Shaping a nanobody against a cupredoxin domain

The target is a cupredoxin domain-containing protein from a Myxococcales bacterium.

Target sequence: MKHAYAAALGIAAFFSLNCGSGDDGTPAANPAPAASSSSGGAAAAAATVTASGASFSPAEVRIKAGETVRWTFTGGSHNVVSGTSCAPDGKFTSGATKSSGTFDKTFDAAGTYEYYCDPHCGMGMKGKVIVE

Starting nanobody: QVQLQESGGGLVQAGGSLRLSCVASGRTDSILYMVWFRQAPGKERKFVAAITRSGIYYAESVKGRFTISRDNAKNTVHLQMNSLKPEDTAVYYCHSADYNTGELYWGKGTQVTVSS

Here is the predicted structure of the unmutated complex.
Amino acid sequence: MKHAYAAALGIAAFFSLNCGSGDDGTPAANPAPAASSSSGGAAAAAATVTASGASFSPAEVRIKAGETVRWTFTGGSHNVVSGTSCAPDGKFTSGATKSSGTFDKTFDAAGTYEYYCDPHCGMGMKGKVIVE
Amino acid sequence: QVQLQESGGGLVQAGGSLRLSCVASGRTDSILYMVWFRQAPGKERKFVAAITRSGIYYAESVKGRFTISRDNAKNTVHLQMNSLKPEDTAVYYCHSADYNTGELYWGKGTQVTVSS
């Protein structure tokens, strides 16, 4: 197993980023999502999951190794964080919460990948990607 | 880009205490969460404790003995480890993720050895 490296990221004041203003640091400024991480010439996703309300729909998707899942955010404030029990397991995340747009993740290794929405995990907003 | 550096590991007798630190440097304004993991020789890496935007979380095996905390003025997260047991022996890794992109960051680890 490889040890993950810190590619490097600093510690910001965690709490101030969620209260009310939705990231005073203007998450908007940087997820210049530009990146279009969602559709810039990438192959179509093998599965799509909608994040809305307090749920991921469908909550479970099954794909083959090498395939991509697309999460679509529709309303509310949601993200995708890999892990169980509302705590990260360090495998992937979409970052800041969103109310629109997409997040794509390609899964190269077989396995079961559980995830949750950070602000809504206590309400049961969880899902699973099974990679064969 | 952010770099994470752990410190505070060492050799301690069972029942003792250690305090680990993880100092972040670089673009520190874009951290989503901070997590401690540990990995014993030949074992999978396991979750220990996290500070996230939704709260603070602990593995069952460390609840009541370990406390995670942060010092925003120094961009540092600490893990206070009390009542240490031989099974706490592991390399402890600090982990974070980029708030904007979700890029994952890991420290190089610090060794904790608890002797009986």

The site consists of loops, mainly the target's Ser85 through Ala96, plus Val81 and Asp118. Numbering runs sequentially along each chain, without an antibody scheme. Mutations are always in the nanobody, whose binding loops are CDR1, CDR2 and CDR3. All structures and binding outcomes here are computed, and none is measured.

The first round changes serine 54 to glycine and leucine 104 to glutamine. Ser54, in CDR2, hydrogen-bonds to the target's Asp118, while Leu104, in CDR3, rests against its Lys91 and Phe92. Is predicted affinity enhanced over the starting design? No, it is greatly diminished, and no reliable pose emerges. Losing a hydroxyl or making a hydrophobic contact polar could each be responsible.

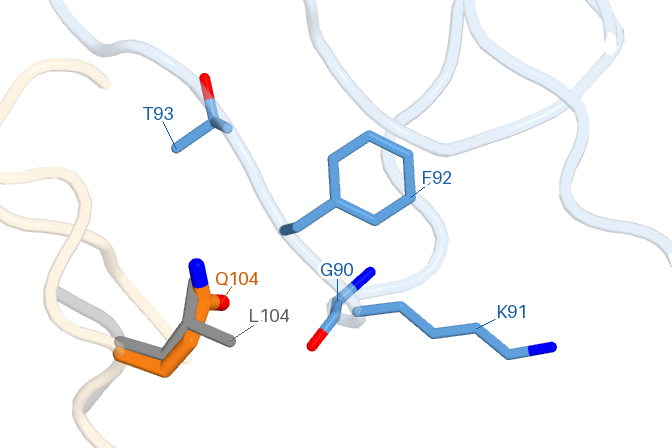
Leucine 104 to glutamine, overlaid on the earlier pose near target Lys91 and Phe92, with the old side chain gray, the new orange and the target blue. Here and below, any dashes link polar atoms that lie close in one sampled model; only those that persist from model to model count as bonds in the text.

Next, CDR3 takes histidine 95 to serine and alanine 97 to glutamine. His95 lies against the target's Gly90, and Ala97 grazes its Thr93. Does this pair compromise predicted binding? Yes, severely, leaving the placement uncertain. Serine may be too short, or glutamine too bulky.

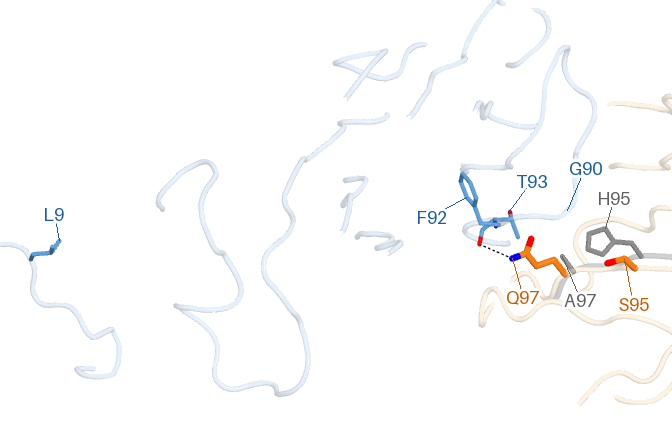
Histidine 95 to serine and alanine 97 to glutamine, near target Gly90, Phe92 and Thr93.

In CDR1, threonine 28 to histidine comes with isoleucine 31 to glutamate. Neither original residue steadily touches the target. In which direction is binding predicted to move? It stays about where it is. The pose shifts, but neither new residue makes a lasting contact, which may explain the tolerance.

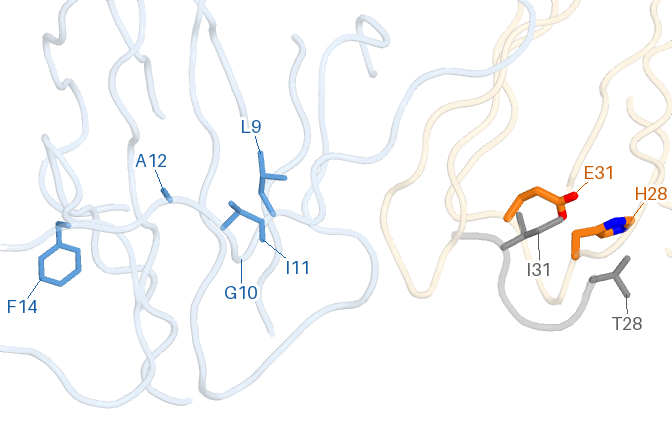
Threonine 28 to histidine and isoleucine 31 to glutamate, near target Leu9, Ile11 and Phe14.

Another CDR3 pair changes aspartate 98 to proline and leucine 104 to glycine. Asp98 brushes the target's Gly95, and Leu104 covers its Lys91 and Phe92. Should this pair be avoided? Yes, predicted binding drops sharply, with no trustworthy pose. Glycine removes a packing side chain and proline restricts the backbone, so either could unsettle the loop.

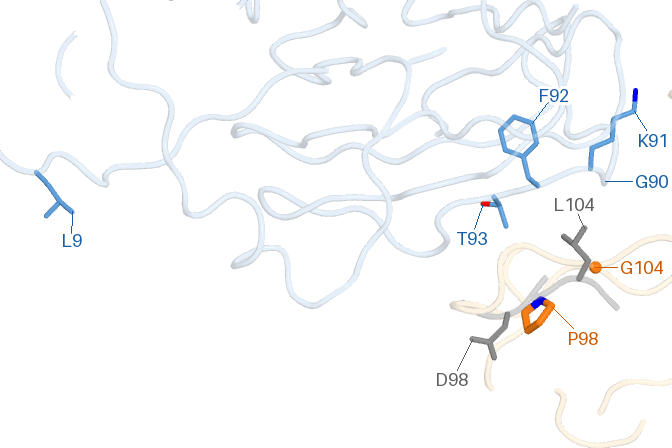
Aspartate 98 to proline and leucine 104 to glycine, near target Lys91, Phe92 and Thr93.

Tyrosine 33 to glycine removes a CDR1 ring that sits against the target's Pro88. Is this variant predicted to improve on the running best? No, it is a large step backward, without a dependable pose. Aromatic rings pack well against proline, and glycine probably leaves a gap.

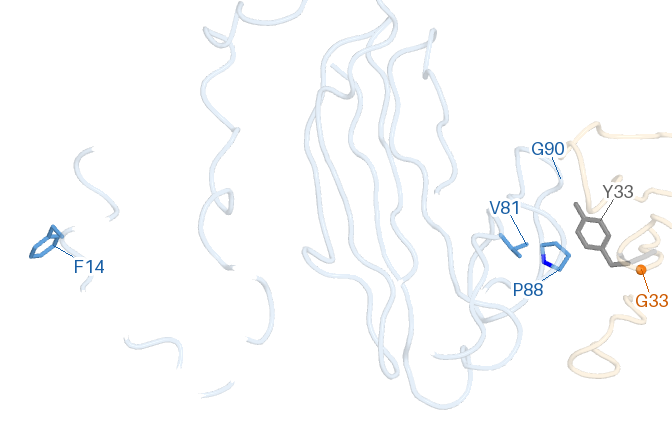
Tyrosine 33 to glycine, near target Val81, Pro88 and Gly90.

Glycine 102 to asparagine and tyrosine 105 to leucine both alter CDR3. Gly102 skims the target's Thr93, Ser94 and Gly95, while Tyr105 has no steady contact. Does the variant show enhanced predicted affinity? No, it is much diminished, and the pose is unresolved. Position 102 may lack room for a side chain, or Tyr105 may support the loop.

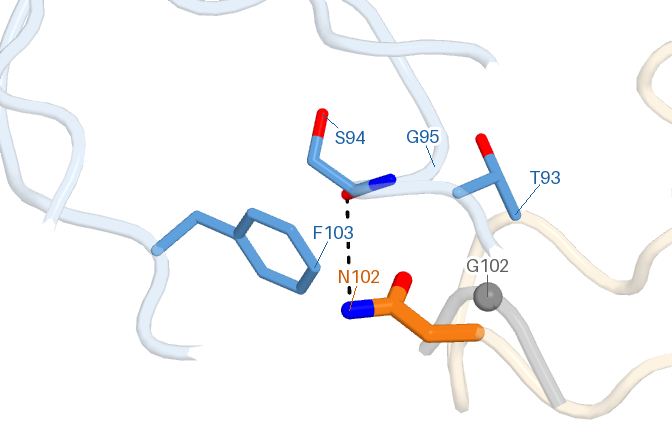
Glycine 102 to asparagine, near target Thr93, Ser94 and Gly95.

The next round pairs aspartate 29 to tryptophan with tyrosine 33 to valine in CDR1. Asp29 makes no regular contact, whereas Tyr33 meets the target's Pro88. Is binding predicted to suffer? Yes, badly, and no convincing pose appears. Valine may not replace the ring's broad face, though the tryptophan could also interfere.

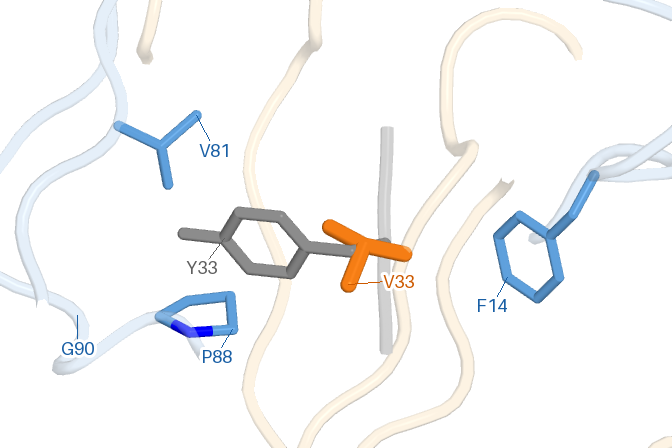
Tyrosine 33 to valine, overlaid on the earlier pose near target Val81 and Pro88.

Methionine 34 to tyrosine in CDR1 accompanies threonine 52 to glutamate in CDR2. Met34 has no stable target contact, and Thr52 leans on the target's Pro88. Which way does this push predicted binding? Steeply downward, with the placement in doubt. Glutamate could be unwelcome near the target's proline and acidic Asp118, or tyrosine could crowd the nanobody's core.

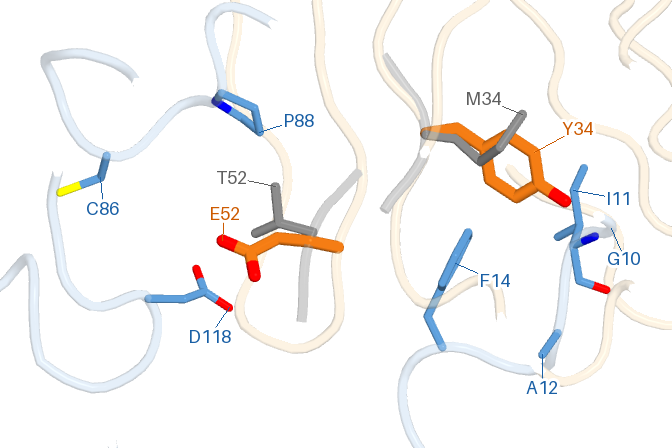
Methionine 34 to tyrosine and threonine 52 to glutamate, overlaid on the earlier pose near target Pro88 and Asp118.

Serine 30 to glycine alters a CDR1 residue with no steady hold on the target. Should it be avoided? No, it boosts predicted binding, and this variant becomes the running best. The pose shifts, although Gly30 makes no lasting contact either. Contacts do not explain the gain, but extra backbone freedom may let the loop settle differently.

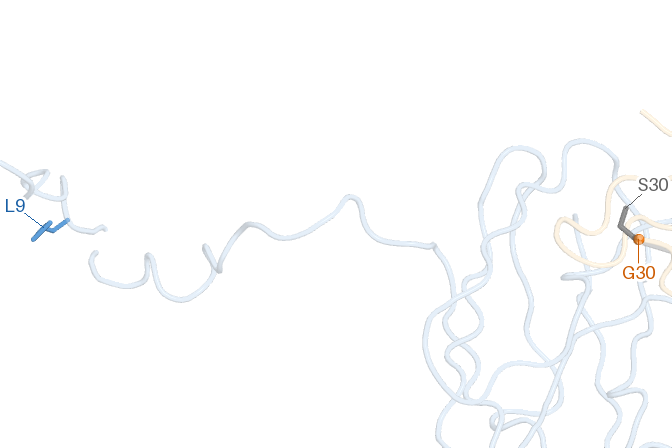
Serine 30 to glycine, near target Leu9.

With Gly30 carried forward, valine 35 to phenylalanine joins tyrosine 99 to phenylalanine. Val35, in CDR1, touches the target's Pro88. Tyr99, in CDR3, packs against the target's Ala96 and shares a backbone-to-backbone hydrogen bond with it. Is an improvement predicted? No, this is a major step backward, with no reliable pose. A ring at 35 may overcrowd the proline, though the pairing leaves that unproven.

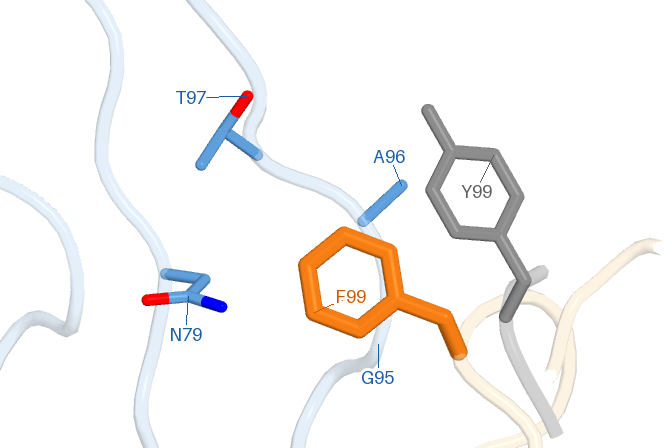
Tyrosine 99 to phenylalanine, overlaid on the earlier pose near target Gly95, Ala96 and Thr97.

Now tyrosine 99 to phenylalanine is paired with serine 54 to leucine. The original residues hydrogen-bond to the target's Ala96 and Asp118, respectively. Is predicted affinity enhanced over the running best? No, it is strongly diminished. Phe99 keeps the Ala96 contacts, while Leu54 touches Asp118 without hydrogen-bonding. A greasy group beside a carboxylate is the likelier problem, although neither mutation is tested alone.

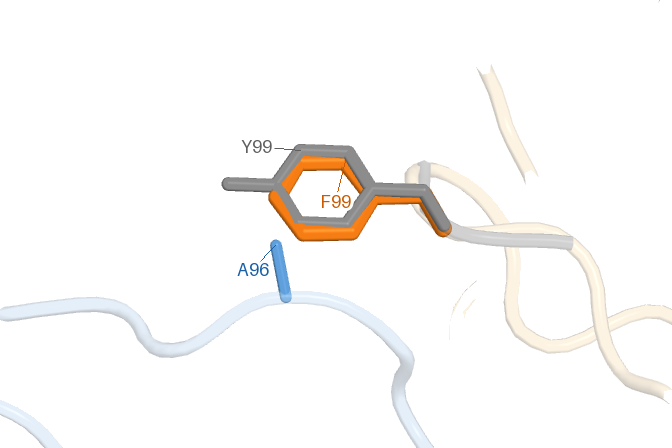
Tyrosine 99 to phenylalanine, beside target Ala96.

Tyrosine 99 to arginine, on its own, replaces the residue bonded to the target's Ala96. Does it compromise predicted binding? No, binding is about the same, and the running best stands. Arg99 preserves both the packing and the hydrogen bond, presumably because that bond uses only backbone atoms.

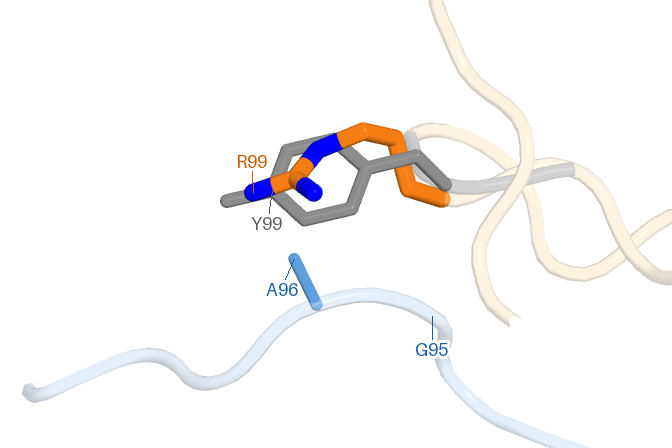
Tyrosine 99 to arginine, near target Gly95 and Ala96.

Tyrosine 33 to asparagine puts a small amide where the ring meets the target's Pro88. Where does predicted binding go? Far downward, and the pose becomes uncertain. Together with the glycine and valine variants, this suggests that the position needs a broad packing surface.

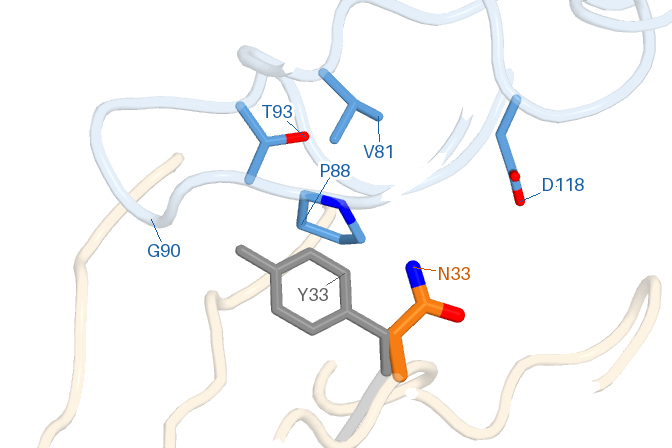
Tyrosine 33 to asparagine, overlaid on the earlier pose near target Val81, Pro88 and Gly90.

Leucine 104 to threonine changes the CDR3 side chain lying on the target's Lys91 and Phe92. Should it be avoided? Yes, predicted binding falls a long way. Thr104 loses those contacts and only grazes the target's Gly90. Leucine's reach and hydrophobic character both seem useful, consistent with the glutamine and glycine variants.

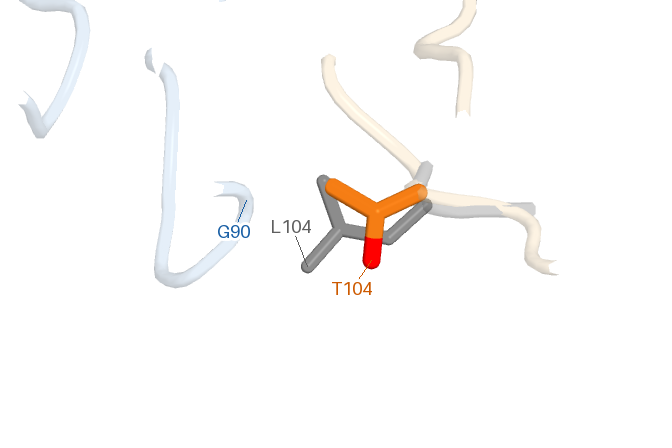
Leucine 104 to threonine beside target Gly90, with the old binder overlaid on the new pose.

Leucine 32 to tyrosine in CDR1 comes with leucine 104 to valine. Leu32 contacts the target's Thr93 and Gly95, and Leu104 its Lys91 and Phe92. Would you expect a predicted improvement on the running best? No, it is a long step backward, lacking a credible pose. Valine is hydrophobic but may be too short, and tyrosine may be too large.

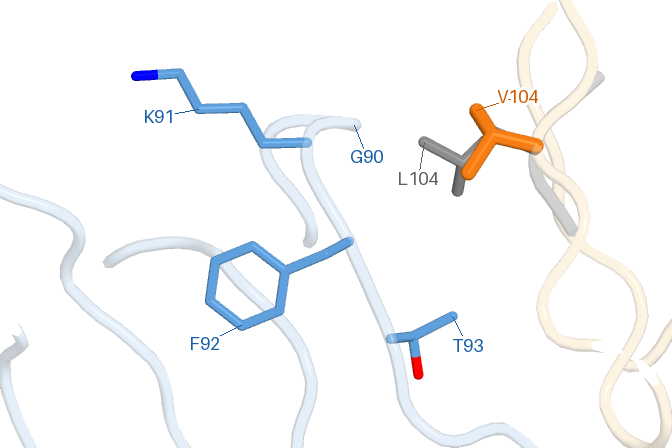
Leucine 104 to valine, overlaid on the earlier pose near target Lys91 and Phe92.

Histidine 95 to threonine replaces the CDR3 ring against the target's Gly90. Does predicted affinity rise? No, it is greatly diminished. Thr95 makes no steady contact, and the nanobody's Leu104 now packs against Gly90. Like serine, threonine probably cannot fill the space histidine occupies.

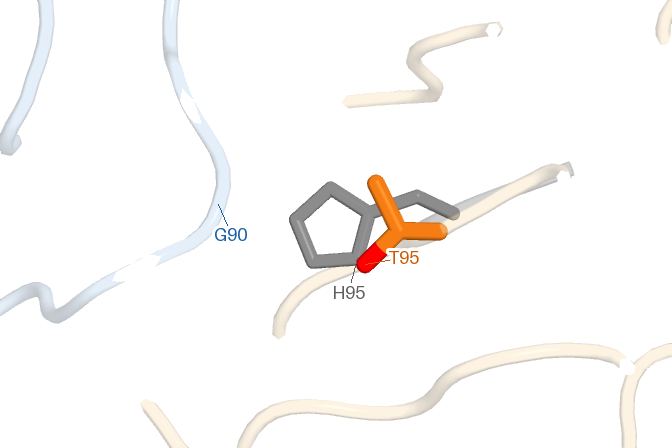
Histidine 95 to threonine, near target Gly90.

Arginine 53 to tyrosine in CDR2 is combined with tyrosine 99 to tryptophan. Arg53 lightly touches the target's Asp118, and Tyr99 bonds to its Ala96. Is predicted binding compromised? Yes, it is weaker. Trp99 retains the Ala96 contacts and Tyr53 packs against the target's Asp118 and Pro119, but the pose shifts and the nanobody's Ser54 loses its hydrogen bond to Asp118. The added packing may not repay that loss, though either mutation could cause the shift.

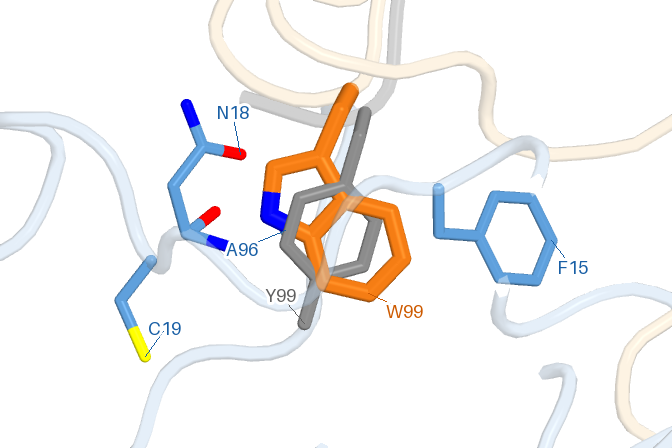
Tyrosine 99 to tryptophan near target Phe15, Asn18 and Ala96, with the old binder overlaid on the new pose.

Arginine 53 to proline is tried with tyrosine 99 to arginine. Again, Arg53 brushes the target's Asp118 and Tyr99 holds its Ala96. In which direction does this push predicted binding? Upward, giving a new running best. Pro53 still only grazes Asp118, and Arg99 keeps the Ala96 contacts. The nanobody's Ser54 gains a backbone hydrogen bond to Asp118, while its Leu32 lets go of the target's Thr93. Since Arg99 alone is neutral, the gain probably comes from proline shaping CDR2, by itself or together with the arginine.

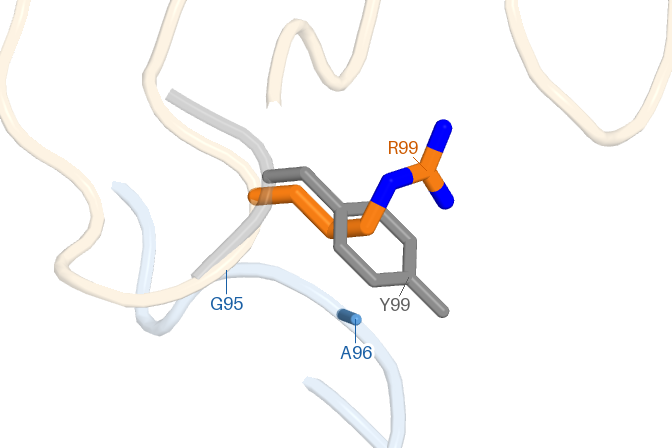
Tyrosine 99 to arginine, shown with target Gly95 and Ala96.

That variant is the overall best, carrying serine 30 to glycine, arginine 53 to proline and tyrosine 99 to arginine. It is predicted to bind far better than the starting design, with a confidently modelled interface.

Final nanobody: QVQLQESGGGLVQAGGSLRLSCVASGRTDGILYMVWFRQAPGKERKFVAAITPSGIYYAESVKGRFTISRDNAKNTVHLQMNSLKPEDTAVYYCHSADRNTGELYWGKGTQVTVSS

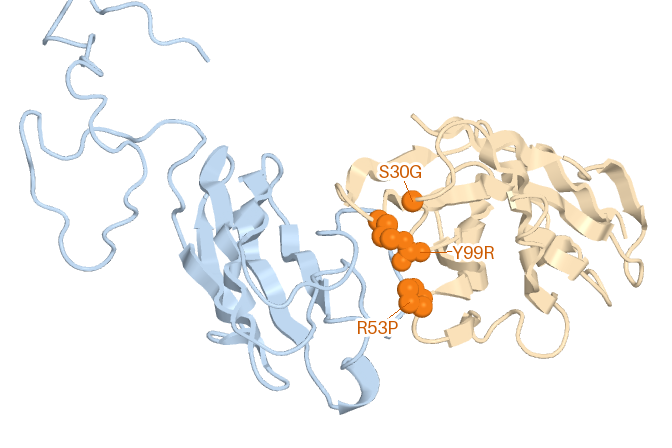
The final complex, with the target pale blue, the binder pale orange and the side chains that differ from the start as orange spheres.

The predictions favor a binder that closely surrounds the target's Pro88 with Tyr33, Val35 and Thr52. They favor a histidine ring at binder position 95 against the target's Gly90, and a long hydrophobic leucine at 104 against its Lys91 and Phe92. Support comes from the binder's Leu32 on Gly95 and Tyr57 on Cys86 and Ala87, with framework Phe37, Phe47 and Trp106 on Asp89, Ala87 and Gly90, respectively.

The favored polar anchors are the binder's Ser54, hydrogen-bonded to the target's Asp118, and the backbone of binder position 99, bonded to its Ala96. Tyrosine and arginine both suit 99. Glycine at 30 and proline at 53 appear to help through loop shape. The predictions argue against shrinking the binder's Tyr33, His95 or Leu104 and, less directly, against crowding the target's Pro88 or giving up the hydrogen bond to its Asp118.